A Minibinder Against Phytoene Synthase, Studied One Mutation at a Time

Target, phytoene synthase from Pelagibacter sp.: MAKILKVKEKYSLIGAINLGVAMQLTNIARDVIEDKKNKRFYINHDFNSIKKNIQMADKFYLYSLYSIRNIPIGFRFSILVARRIYRQIGYEILKEKNIHNYNKAGKIYVSKIKKCFQTFFSLIDFVQILCTKTKRQKNSNLYSIIKKKINLYERI
Starting binder, a minibinder of 73 residues: SKELQEAMEVAFRAVDGDVTKKEVKKAAKKLIKSIKFKSPKFKKKLEKEVKTMGEEKLPLMLAILVIMANMQQ

Computed backbone of the complex, before any changes:
Amino acid sequence: MAKILKVKEKYSLIGAINLGVAMQLTNIARDVIEDKKNKRFYINHDFNSIKKNIQMADKFYLYSLYSIRNIPIGFRFSILVARRIYRQIGYEILKEKNIHNYNKAGKIYVSKIKKCFQTFFSLIDFVQILCTKTKRQKNSNLYSIIKKKINLYERI
Amino acid sequence: SKELQEAMEVAFRAVDGDVTKKEVKKAAKKLIKSIKFKSPKFKKKLEKEVKTMGEEKLPLMLAILVIMANMQQ
Repeated sequence: MAKILKVKEKYSLIGAINLGVAMQLTNIARDVIEDKKNKRFYINHDFNSIKKNIQMADKFYLYSLYSIRNIPIGFRFSILVARRIYRQIGYEILKEKNIHNYNKAGKIYVSKIKKCFQTFFSLIDFVQILCTKTKRQKNSNLYSIIKKKINLYERI
Repeated sequence: SKELQEAMEVAFRAVDGDVTKKEVKKAAKKLIKSIKFKSPKFKKKLEKEVKTMGEEKLPLMLAILVIMANMQQ
């Protein structure tokens, strides 16, 4: 029997899913070497594949923002902070510019100072989503992209 | 992780309404077991909430658990 979701709960679920996908794509891009050591081959070990994965993740981070206002308020700020800090990991990876630097870098992370700035910006996000009623949801395109990505990872 | 991928698949199907309460609860319990919690009290609280949570809120809780699991990778 199909479960019936109210509109608010559906948008909250979509937002949380988008963020989860973005974070998974970020983890995949960050951990190519570690995953290879554990016989997990989610993407090719080259910088173009890593960059494409981060660019895809960034779309999901952007799509998640306004749906987060529908998440219960007790989780909302923490999720916005996690979103910004994880998005920053992708940018730190891109700073390596090539596979040689990526391979030498070790585990890429976000500095304490940058975490503080991202936490502050998350407060601005929190206020912004309270003031906005526009829902920038492209359900058909977004759902198709998510489904395609899952199938790709399952084949590897 | 396997539990994470399964949880994401269940959450996707929940958007379309193509899941049962049992499926979502099972995926959530598996995912909680795979997460490394710093606080055993917090883990126990989440397990209790998943067990007693209403059908309409369970998919959102699963998606929040997916976020937590991703933070630990």

Phytoene synthase catalyses an early step of carotenoid synthesis. The binder's site on it was built mostly from helices. One stretch, from Glu9 to Arg30 of the target, mixed nonpolar residues (Leu13, Ile14, Ile17, Val21, Met23) with polar ones (Ser12, Gln24, Asn27). Beside it lay Phe75, Ile79, Ala82 and Tyr86, then Tyr143, Ser144 and Lys147, and finally loops that included Lys3, Leu5, Tyr153 and Ile156.

The starting binder met this surface with two helices. From helix 1, Met8, Ala11, Phe12, Val15 and Asp16 faced the target; from helix 4, the contacts ran from Pro59 to Met71. Everything that follows, structures and binding effects alike, was calculated by computer and never tested at the bench. Each round was compared with the incumbent, the best design up to that point, which at first was the starting binder.

Round 1. The mutation was E56D, in the loop before helix 4, and it left the predicted rank essentially unchanged. The binder's Glu56 had lain against the target's Glu9, and Asp56 stayed close to it. Both side chains are acidic, so like charges faced each other either way, which probably explains the small effect. The incumbent stayed.

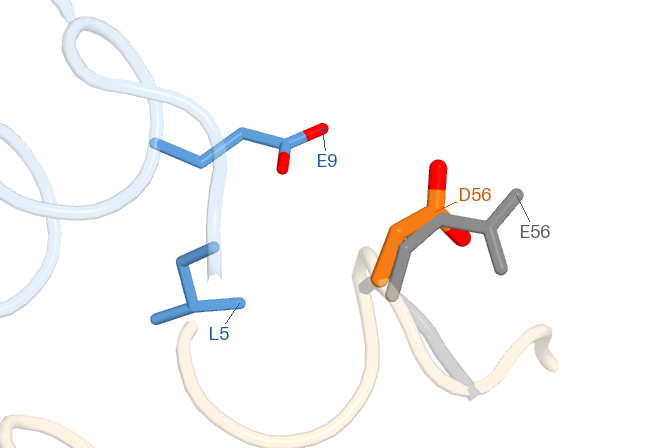
Close-up of E56D, with the old side chain in gray, the new one in orange and the target's Leu5 and Glu9 in blue. These views use one predicted model apiece and draw its polar contacts as dashes; the description keeps to bonds found in a majority of the models.

Round 2. The mutation was I67Q, in the middle of helix 4, and it brought a large predicted loss. Ile67 had been buried among the target's Ala16, Leu19, Met23 and Ile79. Gln67 found no settled position in the model. A polar side chain was probably a poor replacement in such a nonpolar pocket. The incumbent was kept.

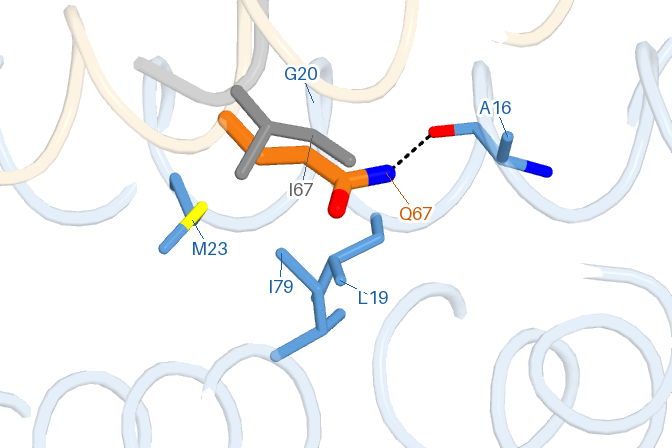
Close-up of I67Q beside the target's Ala16, Leu19, Gly20, Met23 and Ile79.

Round 3. The mutation was I64F, one turn earlier in helix 4, and the design ranked lower. Phe64 still met the target's Phe75, as Ile64 had. Its neighbors shifted, however: the binder's Met8 lost Val21, Ile67 lost Met23, and Ala63 exchanged Ala16 for Leu13. The larger ring may have disturbed the fit around it. The incumbent held its place.

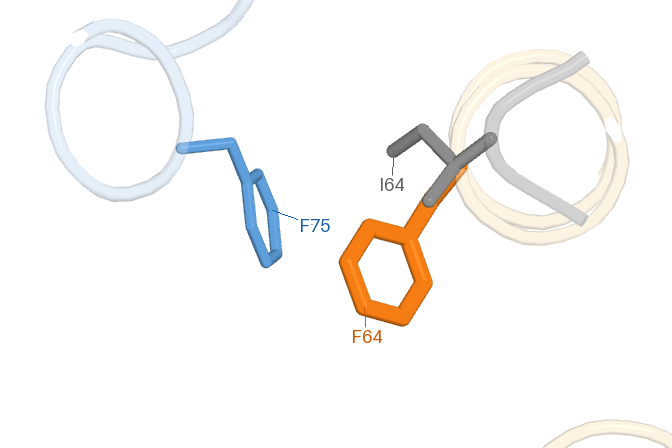
Close-up of I64F beside the target's Phe75.

Round 4. The mutation was V15N, on helix 1, and a predicted loss followed. Val15 had packed against the target's Leu13 and Ile14. Asn15 made only slight contact with them and with Lys10, Ile17 and Tyr143. The likely reason is polarity, since an amide gains little from nonpolar neighbors. The incumbent was unchanged.

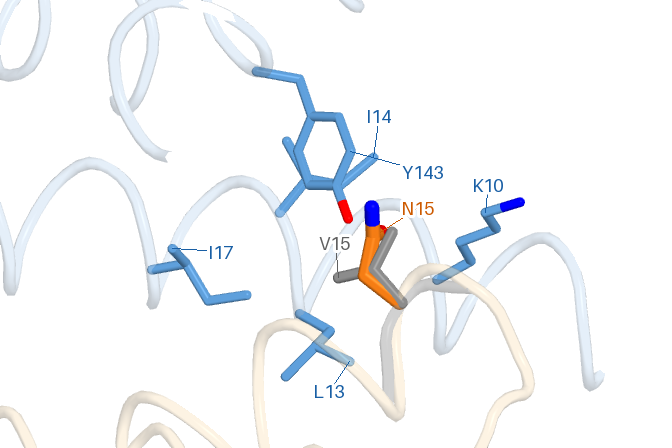
Close-up of V15N beside the target's Lys10, Leu13, Ile14, Ile17 and Tyr143.

Round 5. The mutation was D16W, next along helix 1, and it ranked lower than the incumbent. Asp16 had formed a hydrogen bond with the target's Tyr143. Trp16 had no well-defined placement, and that bond was gone. A bulky aromatic group probably could not stand in for a small, charged one here. Asp16 therefore remained.

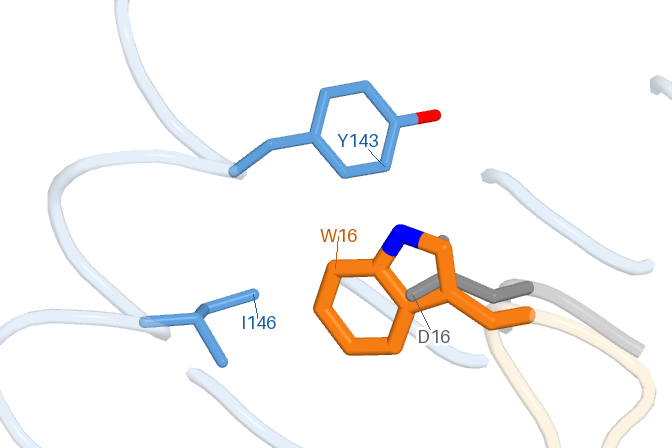
Close-up of D16W beside the target's Tyr143 and Ile146.

Round 6. The mutation was P59E, at the start of helix 4, and it gave a predicted loss. Pro59 had rested on the target's Leu13, whereas the position of Glu59 was uncertain in the model. A charged side chain was probably a weaker partner for leucine than the nonpolar proline. The incumbent carried on.

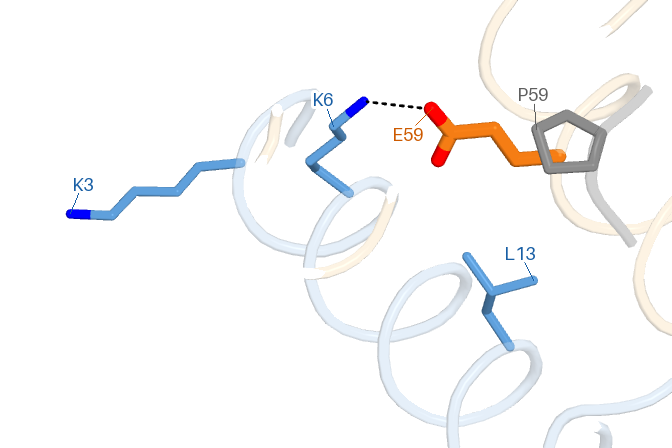
Close-up of P59E beside the target's Lys3, Lys6 and Leu13.

Round 7. The mutation was N70Q, late in helix 4, and it brought a predicted gain, so this design became the incumbent. The side chain of Asn70 had hydrogen-bonded to the target's Asn27 and to the backbone of Gly20 and Gln24. Gln70 kept only the Gly20 bond of these, but added one to Tyr153. The binder's own backbone at this position still bonded to Tyr86, though no longer to Asn27. The longer amide probably helped by reaching Tyr153. Met8 also came to touch Tyr153 and Ile17.

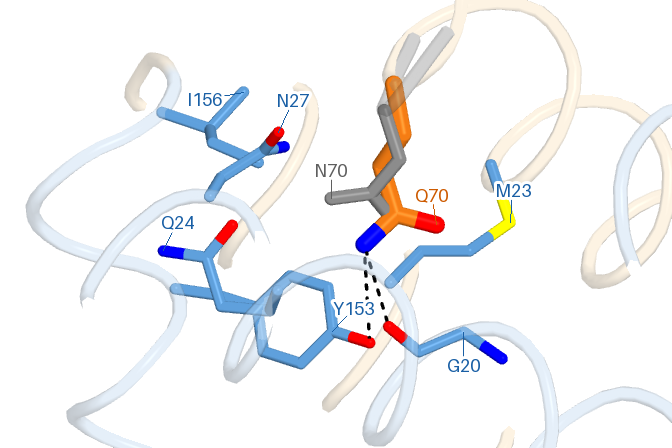
Close-up of N70Q beside the target's Gly20, Met23, Gln24, Asn27, Tyr153 and Ile156.

Round 8. The mutation was A11W, on helix 1, and the predicted loss was large. Ala11 had sat against the target's Ile17. Trp11 could not be placed with confidence. Size is the probable cause, because tryptophan is far bulkier than alanine. The incumbent, with Gln70, stayed.

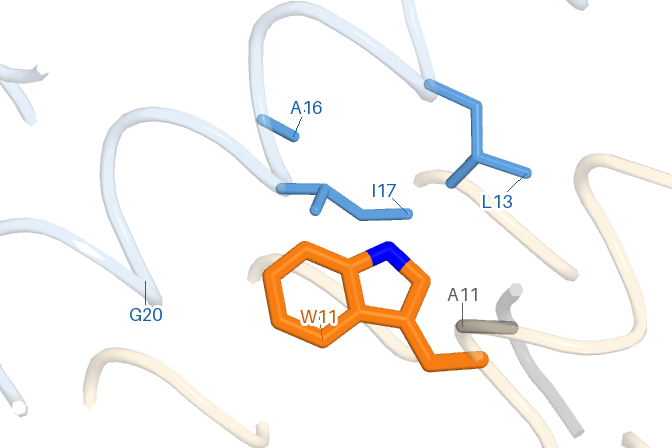
Close-up of A11W beside the target's Leu13, Ala16, Ile17 and Gly20.

Round 9. The mutation was A11V, a smaller change at the same position, and it too ranked far lower. Val11 still packed on the target's Ile17, but Met8 lost Ile17 and Gly20, and Gln70 lost its hydrogen bond to Tyr153. Even modest extra bulk probably upset the fit here. Ala11 was retained.

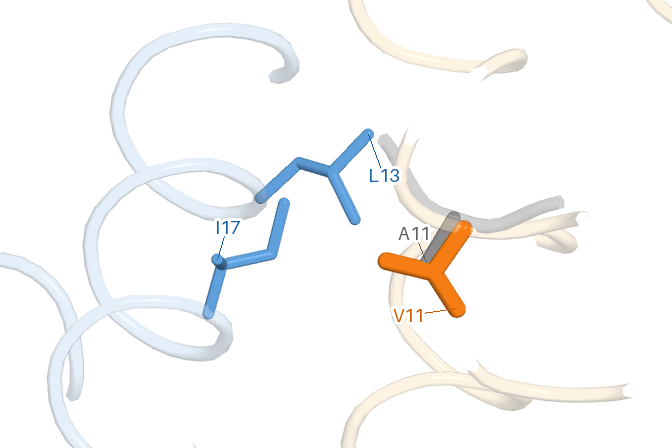
Close-up of A11V beside the target's Leu13 and Ile17.

Round 10. The mutation was E56S, back in the loop before helix 4, and it produced a large predicted loss. On its face the local contact improved: Glu56 had set like charge against the target's Glu9, while Ser56 hydrogen-bonded to it. Elsewhere, Met8 lost Ile17 and Gln70 lost its bond to Tyr153. These changes do not clearly account for so large a drop. The incumbent kept Glu56.

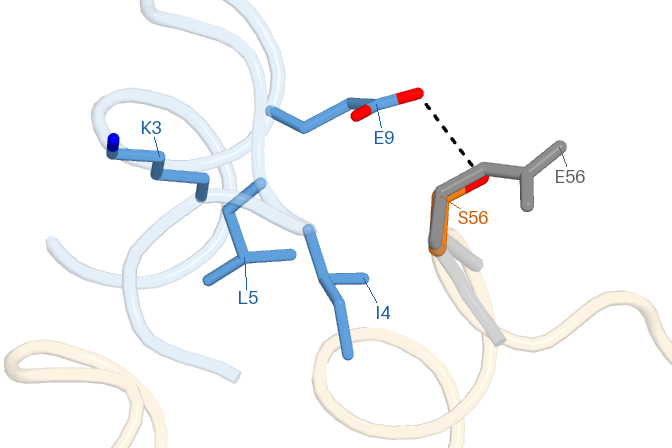
Close-up of E56S beside the target's Lys3, Ile4, Leu5 and Glu9.

Round 11. The mutation was L46E, on helix 3, at the margin of the interface, and the design ranked lower. Leu46 had only grazed the target's Phe75, and Glu46 did the same. The contacts therefore explain little, though a charged group may suit a phenylalanine neighbor less well than leucine does. The incumbent was not replaced.

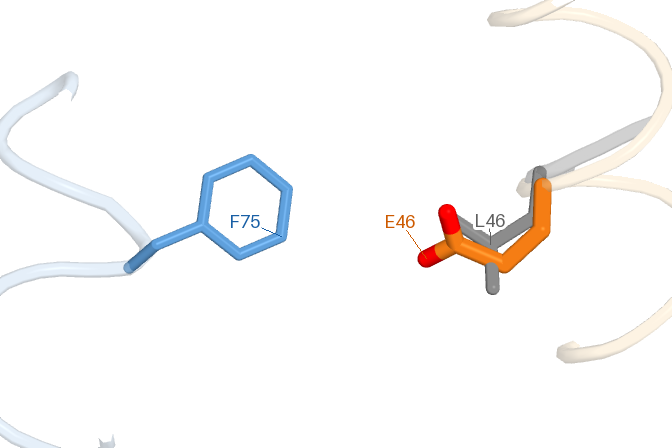
Close-up of L46E beside the target's Phe75.

Round 12. The mutation was V15I, on helix 1, and it made no real difference to the predicted rank. Val15 now touched the target's Lys10, Leu13, Ile14 and Tyr143; Ile15 kept all four and added Ile17. The two side chains are both nonpolar and similar in size, which probably explains the tie. Val15 stayed in the incumbent.

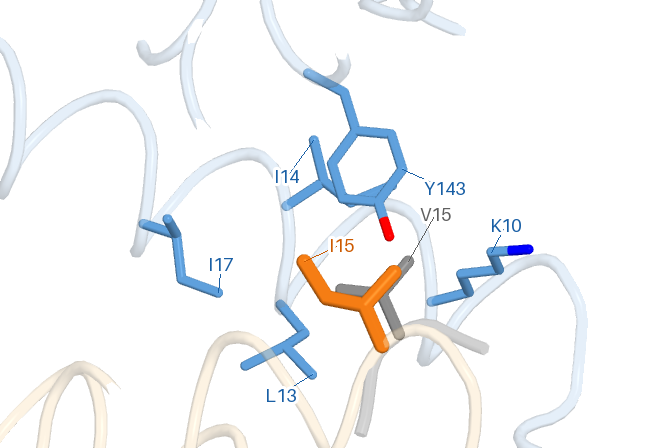
Close-up of V15I beside the target's Lys10, Leu13, Ile14, Ile17 and Tyr143.

Round 13. The mutation was Q70M, at the position changed in round 7, and a large predicted loss resulted. Met70 packed on the target's Gly20, Met23, Gln24 and Ile156, more residues than Gln70 had touched. It lost the side chain's hydrogen bonds to Tyr153 and to the backbone of Gly20, while the binder's backbone bond to Tyr86 survived. Methionine cannot replace those polar bonds, which is the likely reason. Gln70 remained.

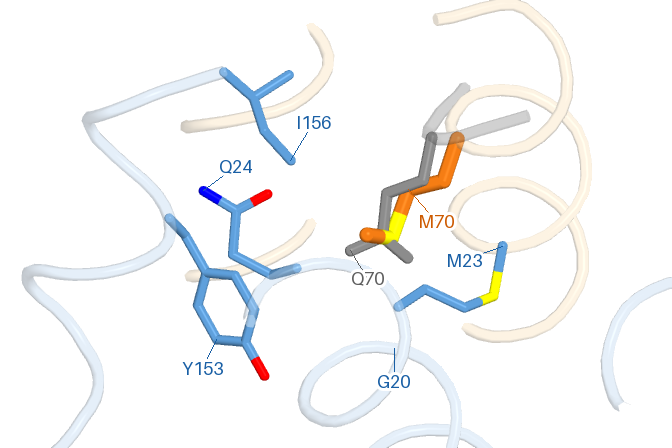
Close-up of Q70M beside the target's Gly20, Met23, Gln24, Tyr153 and Ile156.

Round 14. The mutation was F12N, on helix 1, and it gave a predicted gain, making this design the new incumbent. Phe12 had packed on the target's Ile17, Ile146 and Ile150. Asn12 gave up those contacts, lay against Tyr143 and hydrogen-bonded to Ser144. Nearby, Asp16 exchanged its bond to Tyr143 for a salt bridge with Lys10, and Met8 and Glu9 came to touch Tyr143. The new polar contacts probably outweighed the lost nonpolar ones.

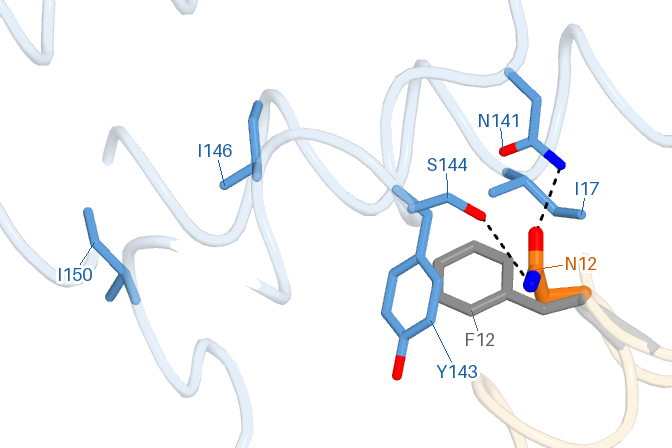
Close-up of F12N beside the target's Ile17, Asn141, Tyr143, Ser144, Ile146 and Ile150.

Round 15. The mutation was Q5G, near the start of helix 1, and it ranked higher, so it was carried forward. Gln5 had packed on the target's Tyr153, while Gly5 scarcely met it. In return, Lys2 and Glu6 came to touch Ile156, and Gln70 gained a hydrogen bond to Gln24. Removing the side chain may have given its neighbors room, but that reading is tentative, since glycine usually weakens a helix.

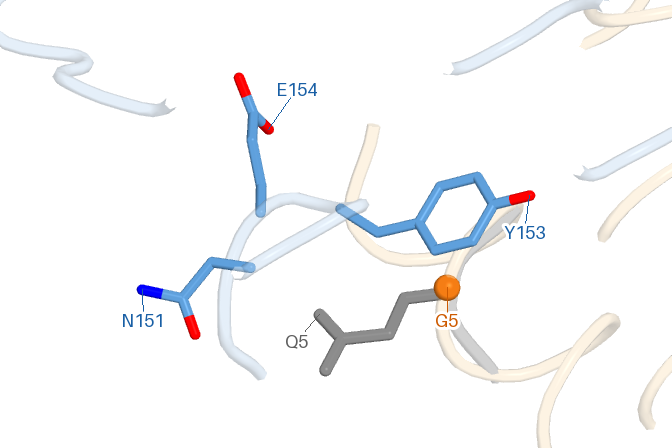
Close-up of Q5G beside the target's Asn151, Tyr153 and Glu154.

Round 16. The mutation was E55D, in the loop before helix 4, and its predicted rank matched the incumbent's. Glu55 had lain against the target's Lys3, and Asp55 did likewise. Both carry a negative charge that suits lysine, which probably explains the match. Glu55 was left in place.

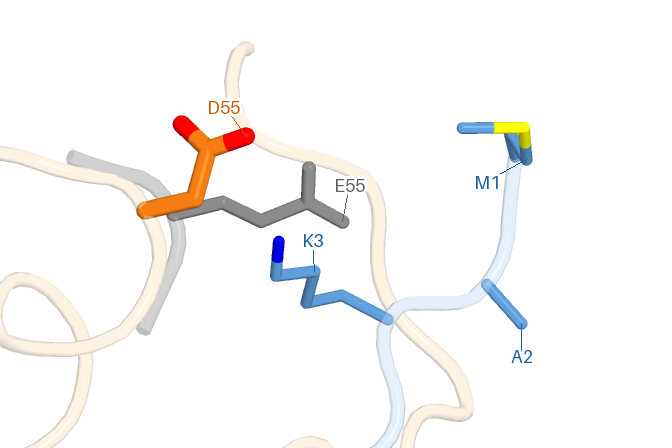
Close-up of E55D beside the target's Met1, Ala2 and Lys3.

Round 17. The mutation was E55I, at the same position, and again the rank hardly moved. Ile55 left Lys3 and only brushed the target's Leu5, while Glu6 lost Ile156 and Glu56 lost Glu9. With so little change in rank, the contact with Lys3 probably contributed little. The incumbent stood.

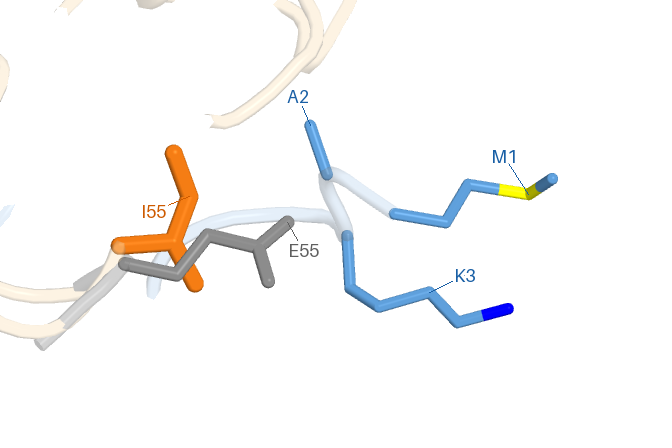
Close-up of E55I beside the target's Met1, Ala2 and Lys3.

The best design overall was thus the incumbent from round 15, which carried Q5G, F12N and N70Q and was predicted to rank far above the starting binder.

Final binder: SKELGEAMEVANRAVDGDVTKKEVKKAAKKLIKSIKFKSPKFKKKLEKEVKTMGEEKLPLMLAILVIMAQMQQ

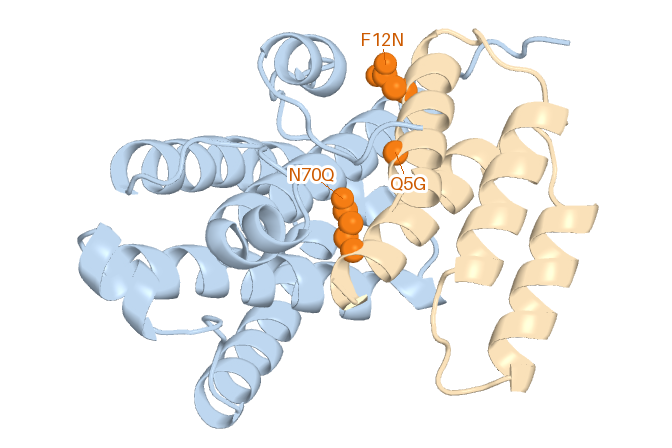
The whole final complex, with the target in pale blue, the binder in pale orange and the residues changed by Q5G, F12N and N70Q as orange spheres.

What this target wants from a binder, as far as the predictions go, is two helices with different duties at different positions. In helix 4, they favor a nonpolar residue at 67, facing Ala16, Leu19 and Met23, and isoleucine rather than phenylalanine at 64, beside Phe75. Proline was preferred to glutamate at 59, over Leu13. Position 70 calls for an amide long enough to reach Tyr153 while holding the backbone of Gly20: glutamine ranked above both asparagine and methionine.

In helix 1, the predictions favor alanine at 11, where valine and tryptophan both cost dearly, and a branched nonpolar residue at 15, where valine and isoleucine were equals and asparagine was worse. Asparagine at 12 suits the polar edge formed by Asn141, Tyr143 and Ser144, and aspartate is preferred to tryptophan at 16, near Lys10 and Tyr143. Glycine at 5 was favored for reasons that remain unclear.

In the loop, position 55 looks tolerant. Position 56 favors an acid over serine, although it lies near Glu9 and the contacts do not say why. The things to avoid are extra bulk at 11, polar groups in the nonpolar pockets, and giving up the hydrogen bonds at 70 for more nonpolar contact. Several of these preferences rest on a single substitution, and all of them await experiment.